Student: The target is a bacterial mRNA interferase: MTKHSIIIPKRGEIWWINFDPSIGGEIKKTRPAVIVSNNVANKALNRIQVIPLTSVVKNVYPAECLIIIQNKHSKAMADQLTTISKLRLSTRIGTVTAHEMDEIGRIIRLQLGM
The starting nanobody is: EVQLVESGGGLVQAGESLRLSCAASGSTAIIEGMGWYRQPPGKQREGVAAIDEEFATLYAESVKGRFAISKANAKNTVYLQMNSLRPEDTAVYYCKVEVKGDDYWGQGTQVTVSS

Structure prediction before any mutation:
């Protein structure tokens, strides 16, 4: 019986990311995040790019945008764009809408000066 | 310094319910978030449900609609109501609290769902 080694995360999916157990001790939190890397890369590589989400939505800076997860607002933060190993993915929470993914793309380009 | 005490696990039949609780004590720092994770047999620990200081909730897709997280701030206690249990919900369930950017974990409580 194969373990769940065939998980191929897709762009726009929202996953819990488990930084415990971290290698190097950089981040000690579990956080939801949106997968933003393209699906060719997501299939081919052992690592992906993600944007963390927070339920703290009061102030939305230019490189941030709101999305809705499970009927609640969450804030995507492009300044926290990061690369993680697929091994840090825990469980799938949901998927953003196409409009939300376009908005996430916009804030990423803004944050990166594009 | 944060102490977590979990309770409410056990053996149940498929379709039944359990309620887990986890009480946090031992720190004066503000608890930023609380949640439940589980480790099924032979698998990595996975997120189940979380609730933040403003009572916003988040669920894994596999449990949404069946499980409900809640908390009582006066008691620093988080609960997980697990309804319509299935054999695949069998796991050790851990509570977690976040204090000042660090995660603290309970000892775990076994939930076993027989068919």
């Amino acid at each position: 019986m194969t373990k769940h080694s065939i998980i191929i995360p897709k762009r726009g999916e929202i996953w819990w990311i488990n930084f415990d157990p971290s290698i190097g001790g950089e981040i000690k939190k579990t956080r939801p995040a949106v997968i933003v890397s393209n699906n060719v890369a997501n299939k081919a590589l052992n690592r992906i790019q993600v944007i963390p989400l927070t339920s703290v939505v009061k102030n939305v800076y230019p490189a941030e945008c709101l999305i809705i997860i499970q009927n609640k607002h969450s804030k995507a933060m492009a300044d926290q764009l990061t690369t993680i190993s697929k091994l840090r993915l825990s469980t799938r929470i949901g998927t953003v809408t196409a409009h939300e993914m376009d908005e996430i793309g916009r804030i990423i380009r803004l944050q990166l000066g594009m | 310094e944060v102490q977590l005490v979990e309770s409410g696990g056990g053996l149940v039949q498929a379709g039944e319910s359990l309620r887990l609780s986890c009480a946090a004590s031992g720190s004066t720092a503000i608890i930023e978030g609380m949640g439940w994770y589980r480790q099924p047999p032979g698998k990595q620990r996975e997120g189940v449900a979380a609730i933040d200081e403003e009572f916003a909730t988040l669920y894994a897709e596999s449990v949404k609609g069946r499980f409900a997280i809640s908390k009582a701030n006066a008691k620093n206690t988080v609960y997980l109501q697990m309804n319509s249990l299935r054999p695949e919900d069998t796991a050790v369930y851990y509570c977690k609290v976040e204090v000042k950017g660090d995660d603290y974990w309970g000892q775990g409580t076994q939930v076993t769902v027989s068919s």

Tutor: All structures and effects on binding here are computed predictions, not measurements.

Student: Numbering sequentially along each chain, what does D102A in the binder's CDR3 do?

Tutor: Asp102 has no dependable contacts, since the starting design has no convincing placement on the target. The substitution is predicted to be neutral. The placement remains uncertain, and the starting design stays the running best.

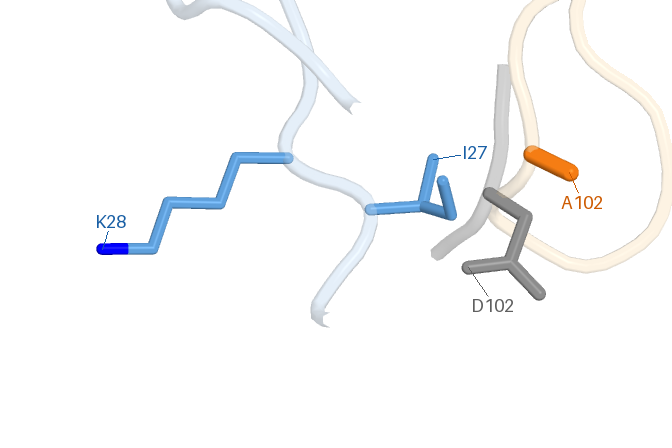
D102A near target Ile27 and Lys28, with the old side chain gray, the new one orange and target residues blue. Throughout, dashed lines are the polar contacts of just the one model drawn; a bond that most other predictions lack is treated as absent in the text.

Student: And T57A, in CDR2?

Tutor: Thr57 likewise has no reliable partners. This variant scores far above the start and becomes the running best. The binder now docks convincingly, with the Ala57 backbone hydrogen-bonding to target Lys72. Since that bond needs no side chain, the smaller residue may simply let the loop settle.

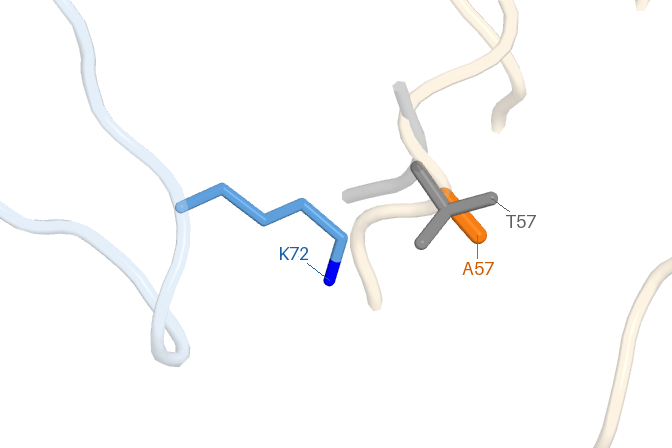
T57A with target Lys72.

Student: What about D103E, in CDR3?

Tutor: Asp103 makes no consistent contact with the target. Glutamate is predicted to be deleterious. Its longer side chain puts a negative charge near target Asp20, which probably repels it.

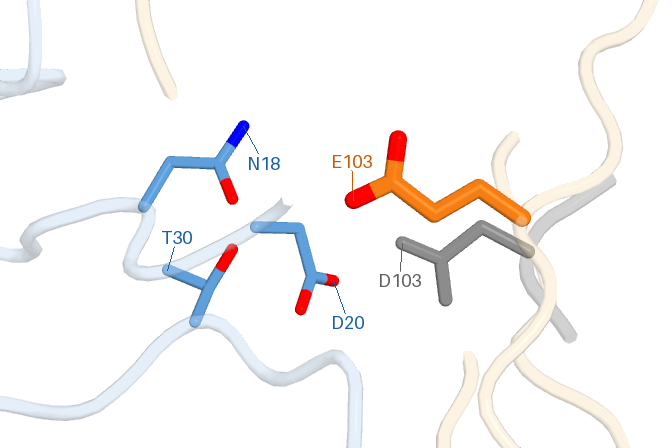
D103E with target Asn18, Asp20 and Thr30, the old binder overlaid on the new pose.

Student: How does E54S fare, in CDR2?

Tutor: Glu54 only grazes target Ser55 and Val56 at this stage. The variant is inferior by the score. Ser54 forms backbone hydrogen bonds with target Ser55, and binder Tyr37 gains one to target Thr30, so the contacts don't explain the result.

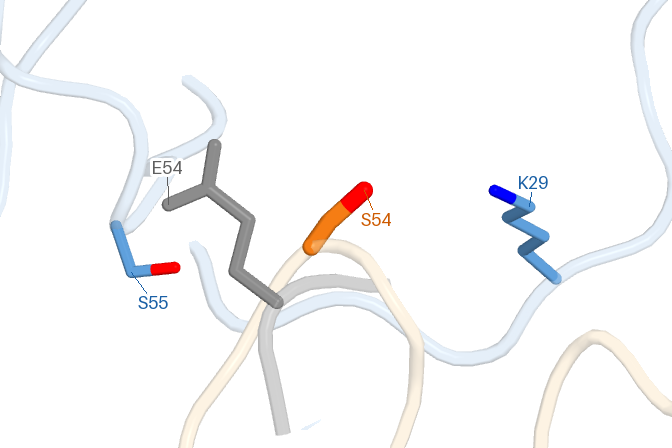
E54S with target Lys29 and Ser55, the old binder overlaid on the new pose.

Student: Suppose CDR2 takes two glycines, D52G+L58G?

Tutor: Asp52 has no regular partner, while Leu58 rests against target Trp16, Ile69 and Gln70. The pair brings a large predicted loss, and the docking becomes uncertain. Removing a hydrophobic contact and loosening the backbone could both contribute.

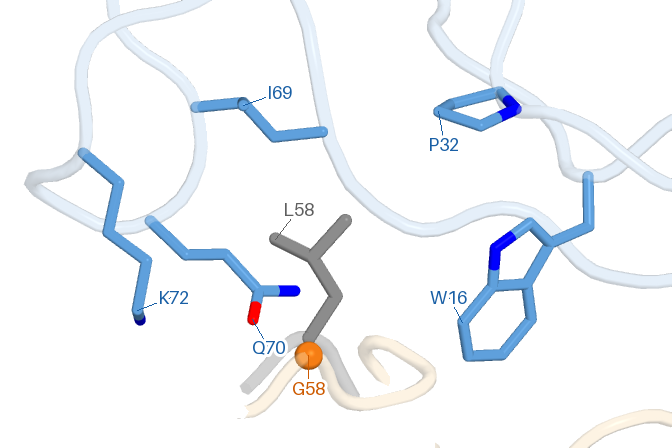
L58G with target Trp16, Ile69 and Gln70, the variant overlaid on the earlier pose.

Student: What does L58I do?

Tutor: It replaces that same leucine, lying against target Trp16, Ile69 and Gln70, with its isomer. The variant scores far below the running best. Ile58 keeps Trp16 and Ile69 but trades Gln70 for target Ile93. Isoleucine branches closer to the backbone, so shape seems to matter as well as hydrophobicity.

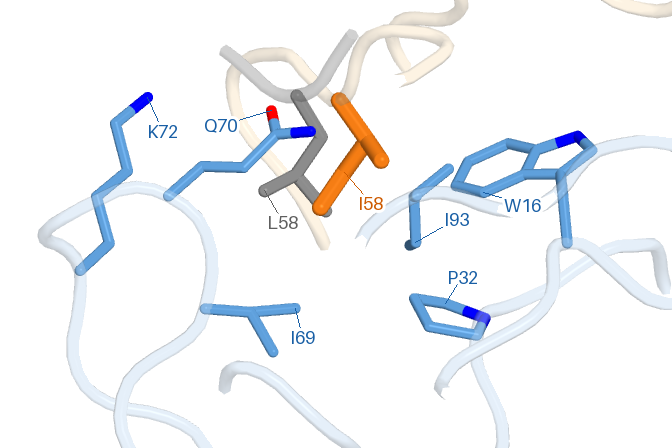
L58I with target Trp16, Ile69, Gln70 and Ile93.

Student: And E54M+L58V?

Tutor: Glu54 lightly brushes target Ser55 and Val56, and Leu58 covers the Trp16 and Ile69 patch. Together the substitutions are predicted to be strongly deleterious, leaving no trustworthy placement. Valine branches like isoleucine and may fit poorly, but its effect can't be separated from methionine's.

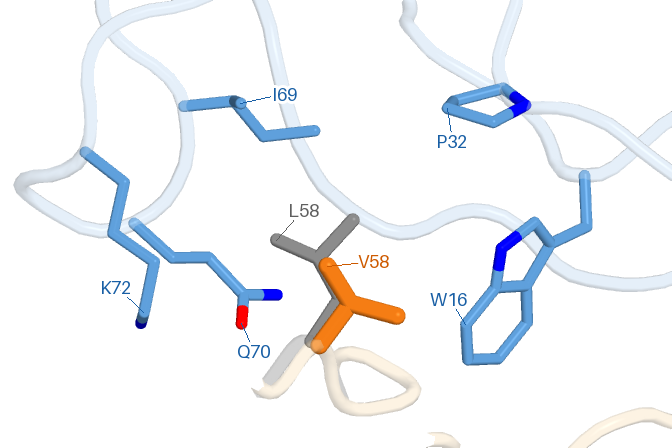
L58V with target Trp16, Ile69 and Gln70, the variant overlaid on the earlier pose.

Student: What happens with I30G+V99S, in CDR1 and CDR3?

Tutor: Neither Ile30 nor Val99 of the binder holds a lasting contact with the target. The variant is superior by the score and becomes the running best, joining T57A. The new residues make no lasting contact either, so the effect may be indirect, through loop shape. Neither can be credited alone.

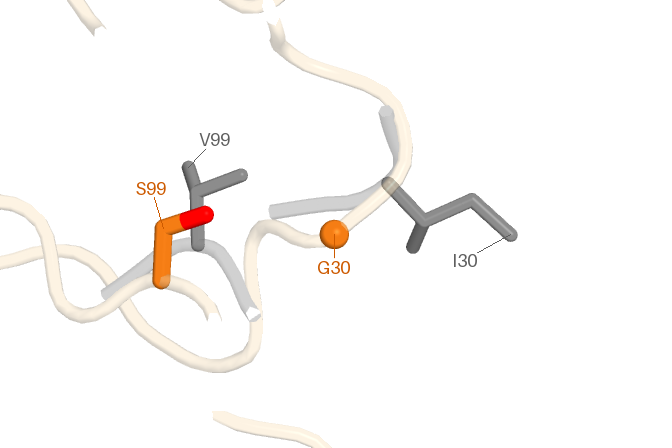
I30G+V99S, the old binder overlaid on the new pose, with no target residue close enough to draw.

Student: What about F55Y+Y59K, in CDR2?

Tutor: Phe55 nestles among target Pro32, Leu53, Thr54, Ser55, Ile69 and Ser74, and the Tyr59 backbone hydrogen-bonds to target Gln70. The result is a predicted loss. Lys59 keeps the backbone bond, and Tyr55 adds hydrogen bonds to target Ser74 and the backbone of Leu53 through Ser55. However, Tyr55 leaves Ile69, while binder Glu54 and Lys64 stop packing against target Ser55 and Gln70, respectively. The new bonds may not repay the lost packing.

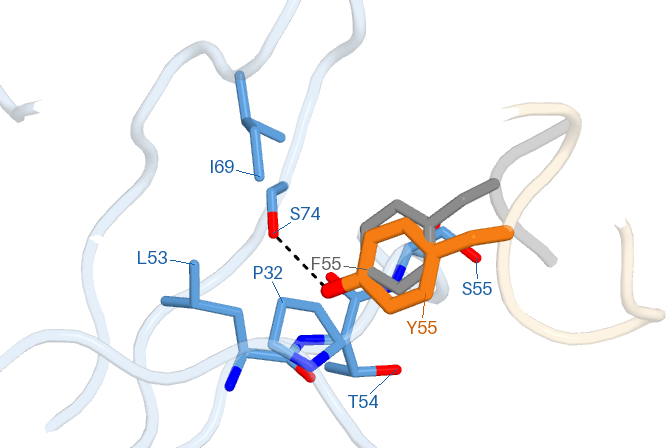
F55Y with target Pro32, Leu53, Thr54, Ser55, Ile69 and Ser74.

Student: How does L58Y do?

Tutor: Leu58 still lies against target Trp16, Ile69 and Gln70. Tyrosine is far inferior by the score. Its ring keeps Trp16 and Ile69 and reaches target Pro32 and Ile93, but leaves Gln70. Binder Asp52, Glu54 and Lys96 pick up contacts, yet Glu54 loses a salt bridge to target Arg31 and hydrogen bonds to Thr54 and Ser55 that it has in the running best. The bulkier ring probably shifts CDR2.

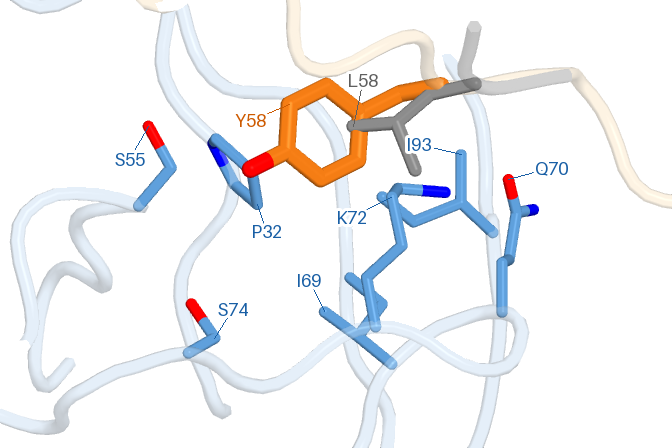
L58Y with target Pro32, Ile69, Gln70 and Ile93.

Student: And L58S?

Tutor: Here a small polar residue replaces the leucine touching target Trp16, Ile69 and Gln70. It scores far below the running best, with no dependable docking. Serine presumably cannot cover that largely hydrophobic patch.

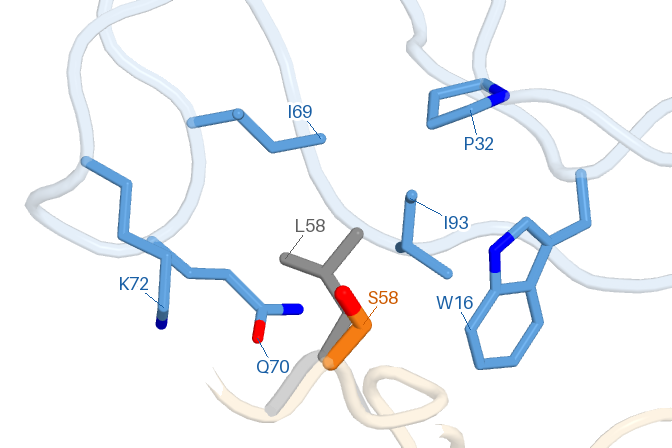
L58S with target Trp16, Ile69 and Gln70, the variant overlaid on the earlier pose.

Student: What does F55Y do by itself?

Tutor: Phe55 occupies the pocket running from target Pro32 and Leu53 to Ile69 and Ser74. Adding the hydroxyl gives a large predicted loss. Tyr55 hydrogen-bonds to the backbone of target Thr54 but no longer packs against Leu53, Ile69 or Ser74, and binder Glu54 loses contacts too. The pocket seems to suit a plain ring. The milder loss with Y59K suggests some compensation, for unclear reasons.

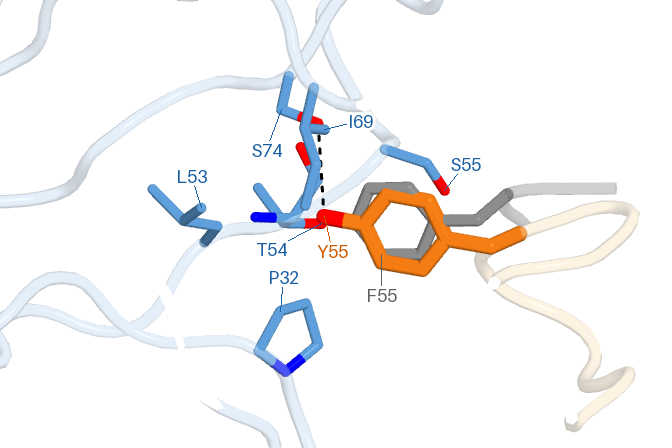
F55Y with target Pro32, Leu53, Thr54, Ile69 and Ser74.

Student: What about E54D?

Tutor: Glu54 now forms a salt bridge with target Arg31, hydrogen-bonds to Thr54 and Ser55, and leans on Ser55. Aspartate is predicted to be deleterious. Only a backbone bond to Ser55 survives, probably because the same charge on a shorter side chain cannot reach those partners.

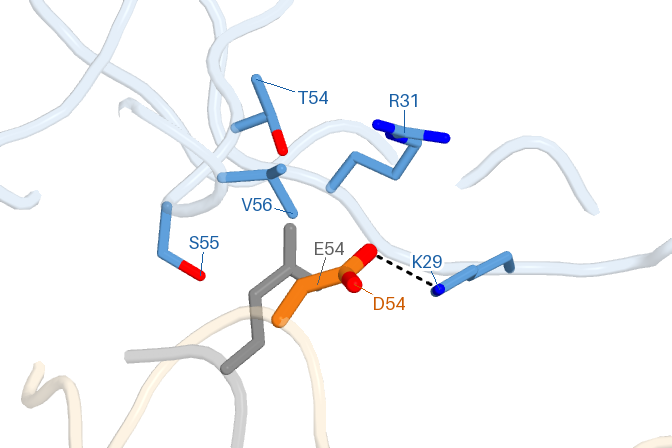
E54D with target Arg31, Thr54 and Ser55.

Student: And D103S?

Tutor: In the current pose, Asp103 sits near the like charge of target Asp20. Serine scores about level with it and is not carried forward. Ser103 skims target Asp20 and Lys28, and binder Glu98 meets target Lys29. Aspartate's repulsion apparently costs little, although the longer glutamate scored below it earlier.

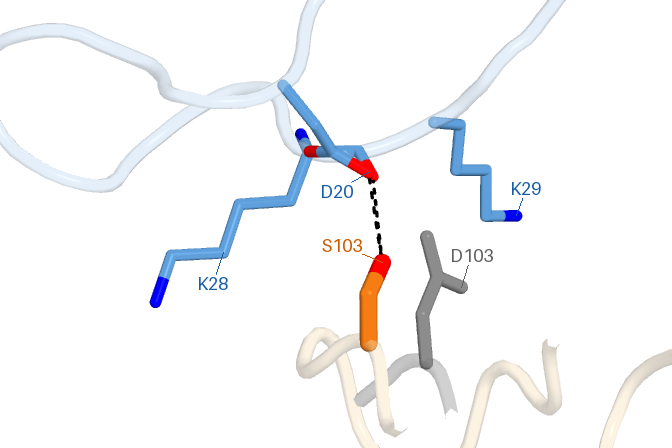
D103S with target Asp20, Lys28 and Lys29.

Student: How does G33R fare, in CDR1?

Tutor: Gly33 has no side chain and no persistent target contact. Arginine is predicted to be beneficial and joins the running best. Arg33 lies against target Thr30, and binder Glu98 gains a hydrogen bond to that threonine. The long side chain probably fills a gap, with no salt bridge to the target involved.

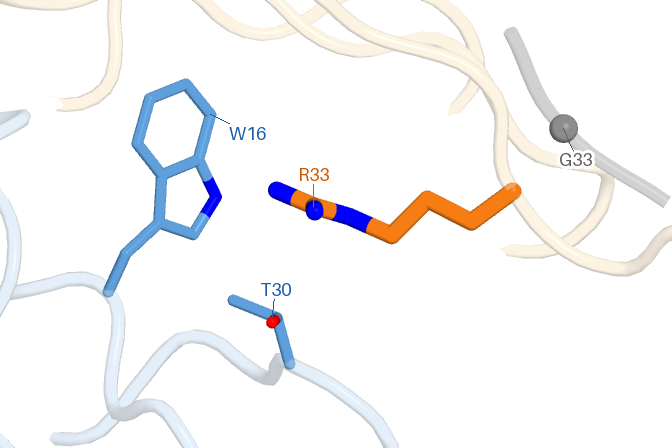
G33R with target Trp16 and Thr30.

Student: What about A56G, in CDR2?

Tutor: Ala56 just brushes target Lys72. The variant scores above the running best and takes its place. Gly56 has no regular contact, and the backbone bonds from binder Gly47 to target Ser90 and from binder Ala57 to target Lys72 disappear. The contacts don't explain the predicted gain, though glycine may ease the turn beside Phe55.

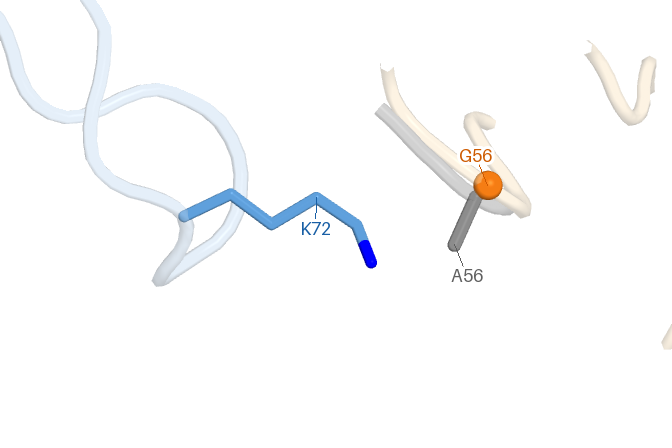
A56G with target Lys72.

Student: And K100T, in CDR3?

Tutor: Lys100 has no stable partner on the target. Threonine is predicted to be neutral, so the running best stands. Thr100 grazes target Lys29, binder Gln44 touches target Ser5, and binder Gly47 regains its bond to target Ser90. These peripheral contacts seem to count for little.

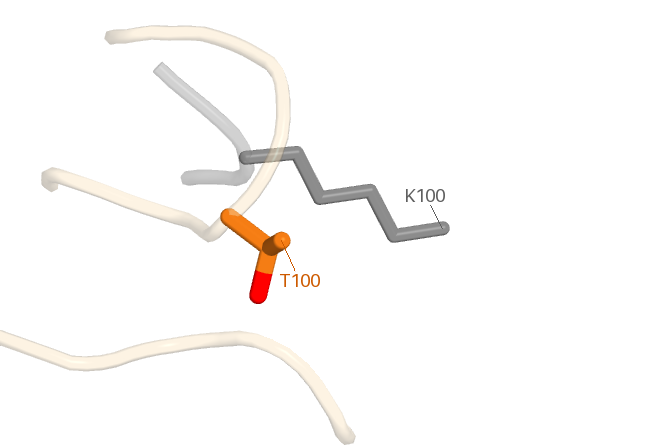
K100T, with no target residue close enough to draw.

Student: What does L58Y do in this background?

Tutor: Leu58 now touches target Lys72 as well as Trp16, Ile69 and Gln70. The substitution is predicted to be strongly deleterious. Tyr58 exchanges Trp16 for target Ile93, and binder Phe55 loses target Ser74. Binder Arg33 reaches Trp16 and Ala57 regains its bond to Lys72, but these apparently cannot offset a ring too bulky for the site.

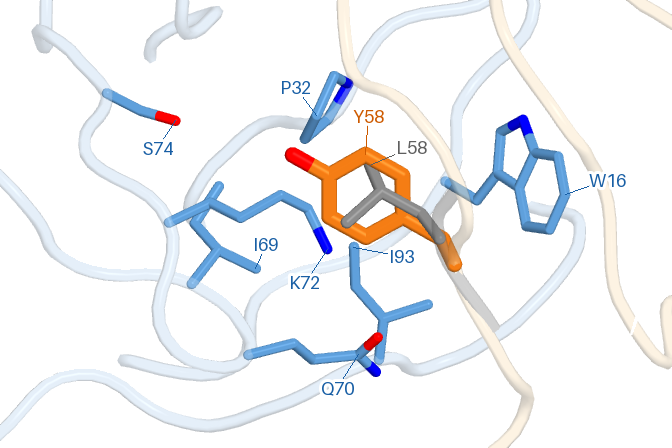
L58Y with target Trp16, Ile69, Lys72, Ser74 and Ile93.

Student: What about R33F+E54F?

Tutor: Arg33 rests on target Thr30, while Glu54 engages target Arg31, Thr54 and Ser55. The pair is inferior by the score. Phe33 still touches Thr30, but Phe54 only skims target Lys28 and Ser55. Binder Asp52 and Asp103 gain salt bridges to target Lys28 and Lys29, respectively, and Asp103 moves away from target Asp20. Losing the Glu54 network is a plausible cause, though Phe33 may contribute.

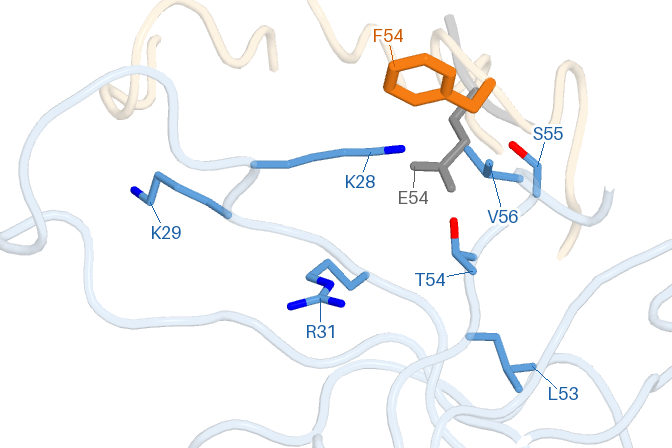
E54F with target Lys28, Arg31, Thr54 and Ser55.

Student: Which design comes out best overall?

Tutor: It carries I30G+G33R+A56G+T57A+V99S, scores far above the start and has a confidently predicted interface: EVQLVESGGGLVQAGESLRLSCAASGSTAGIERMGWYRQPPGKQREGVAAIDEEFGALYAESVKGRFAISKANAKNTVYLQMNSLRPEDTAVYYCKVESKGDDYWGQGTQVTVSS

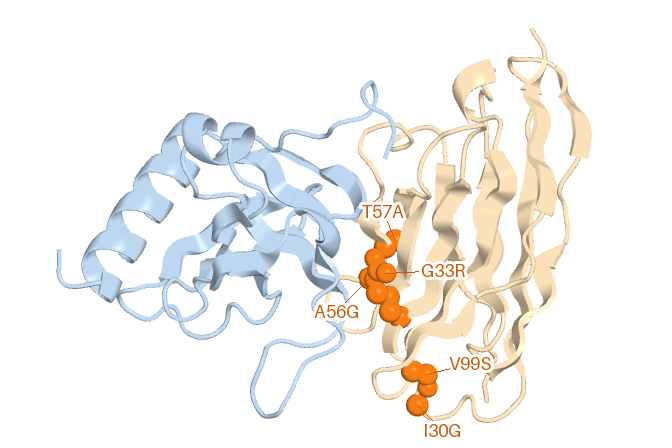
The final complex, with the target pale blue, the binder pale orange and side chains that differ from the start as orange spheres.

Student: So what does this target want from a binder?

Tutor: The predictions favor an interface built around CDR2. They favor leucine at binder position 58, against target Trp16, Ile69, Gln70 and Lys72, and phenylalanine at 55, in the pocket by target Pro32, Leu53 and Ile69. At binder position 54 they favor glutamate, long enough to reach target Arg31, Thr54 and Ser55. Small residues suit binder positions 56 and 57, and arginine at 33 joins binder Glu98 at target Thr30. The Gly30 and Ser99 pair is favored without steadily touching the target.

The modelled framework also takes part, though no substitution probes it: binder Glu61 forms a salt bridge with target Arg92, Gly47 bonds to target Thr91, and Lys64 rests on target Gln70.

The predictions argue against a smaller, bulkier or differently branched residue at binder position 58, a hydroxyl on the ring at 55, a shorter or uncharged side chain at 54, and a longer acid at 103 near target Asp20. Extra contacts elsewhere do not appear to make up for disturbing the fit of CDR2.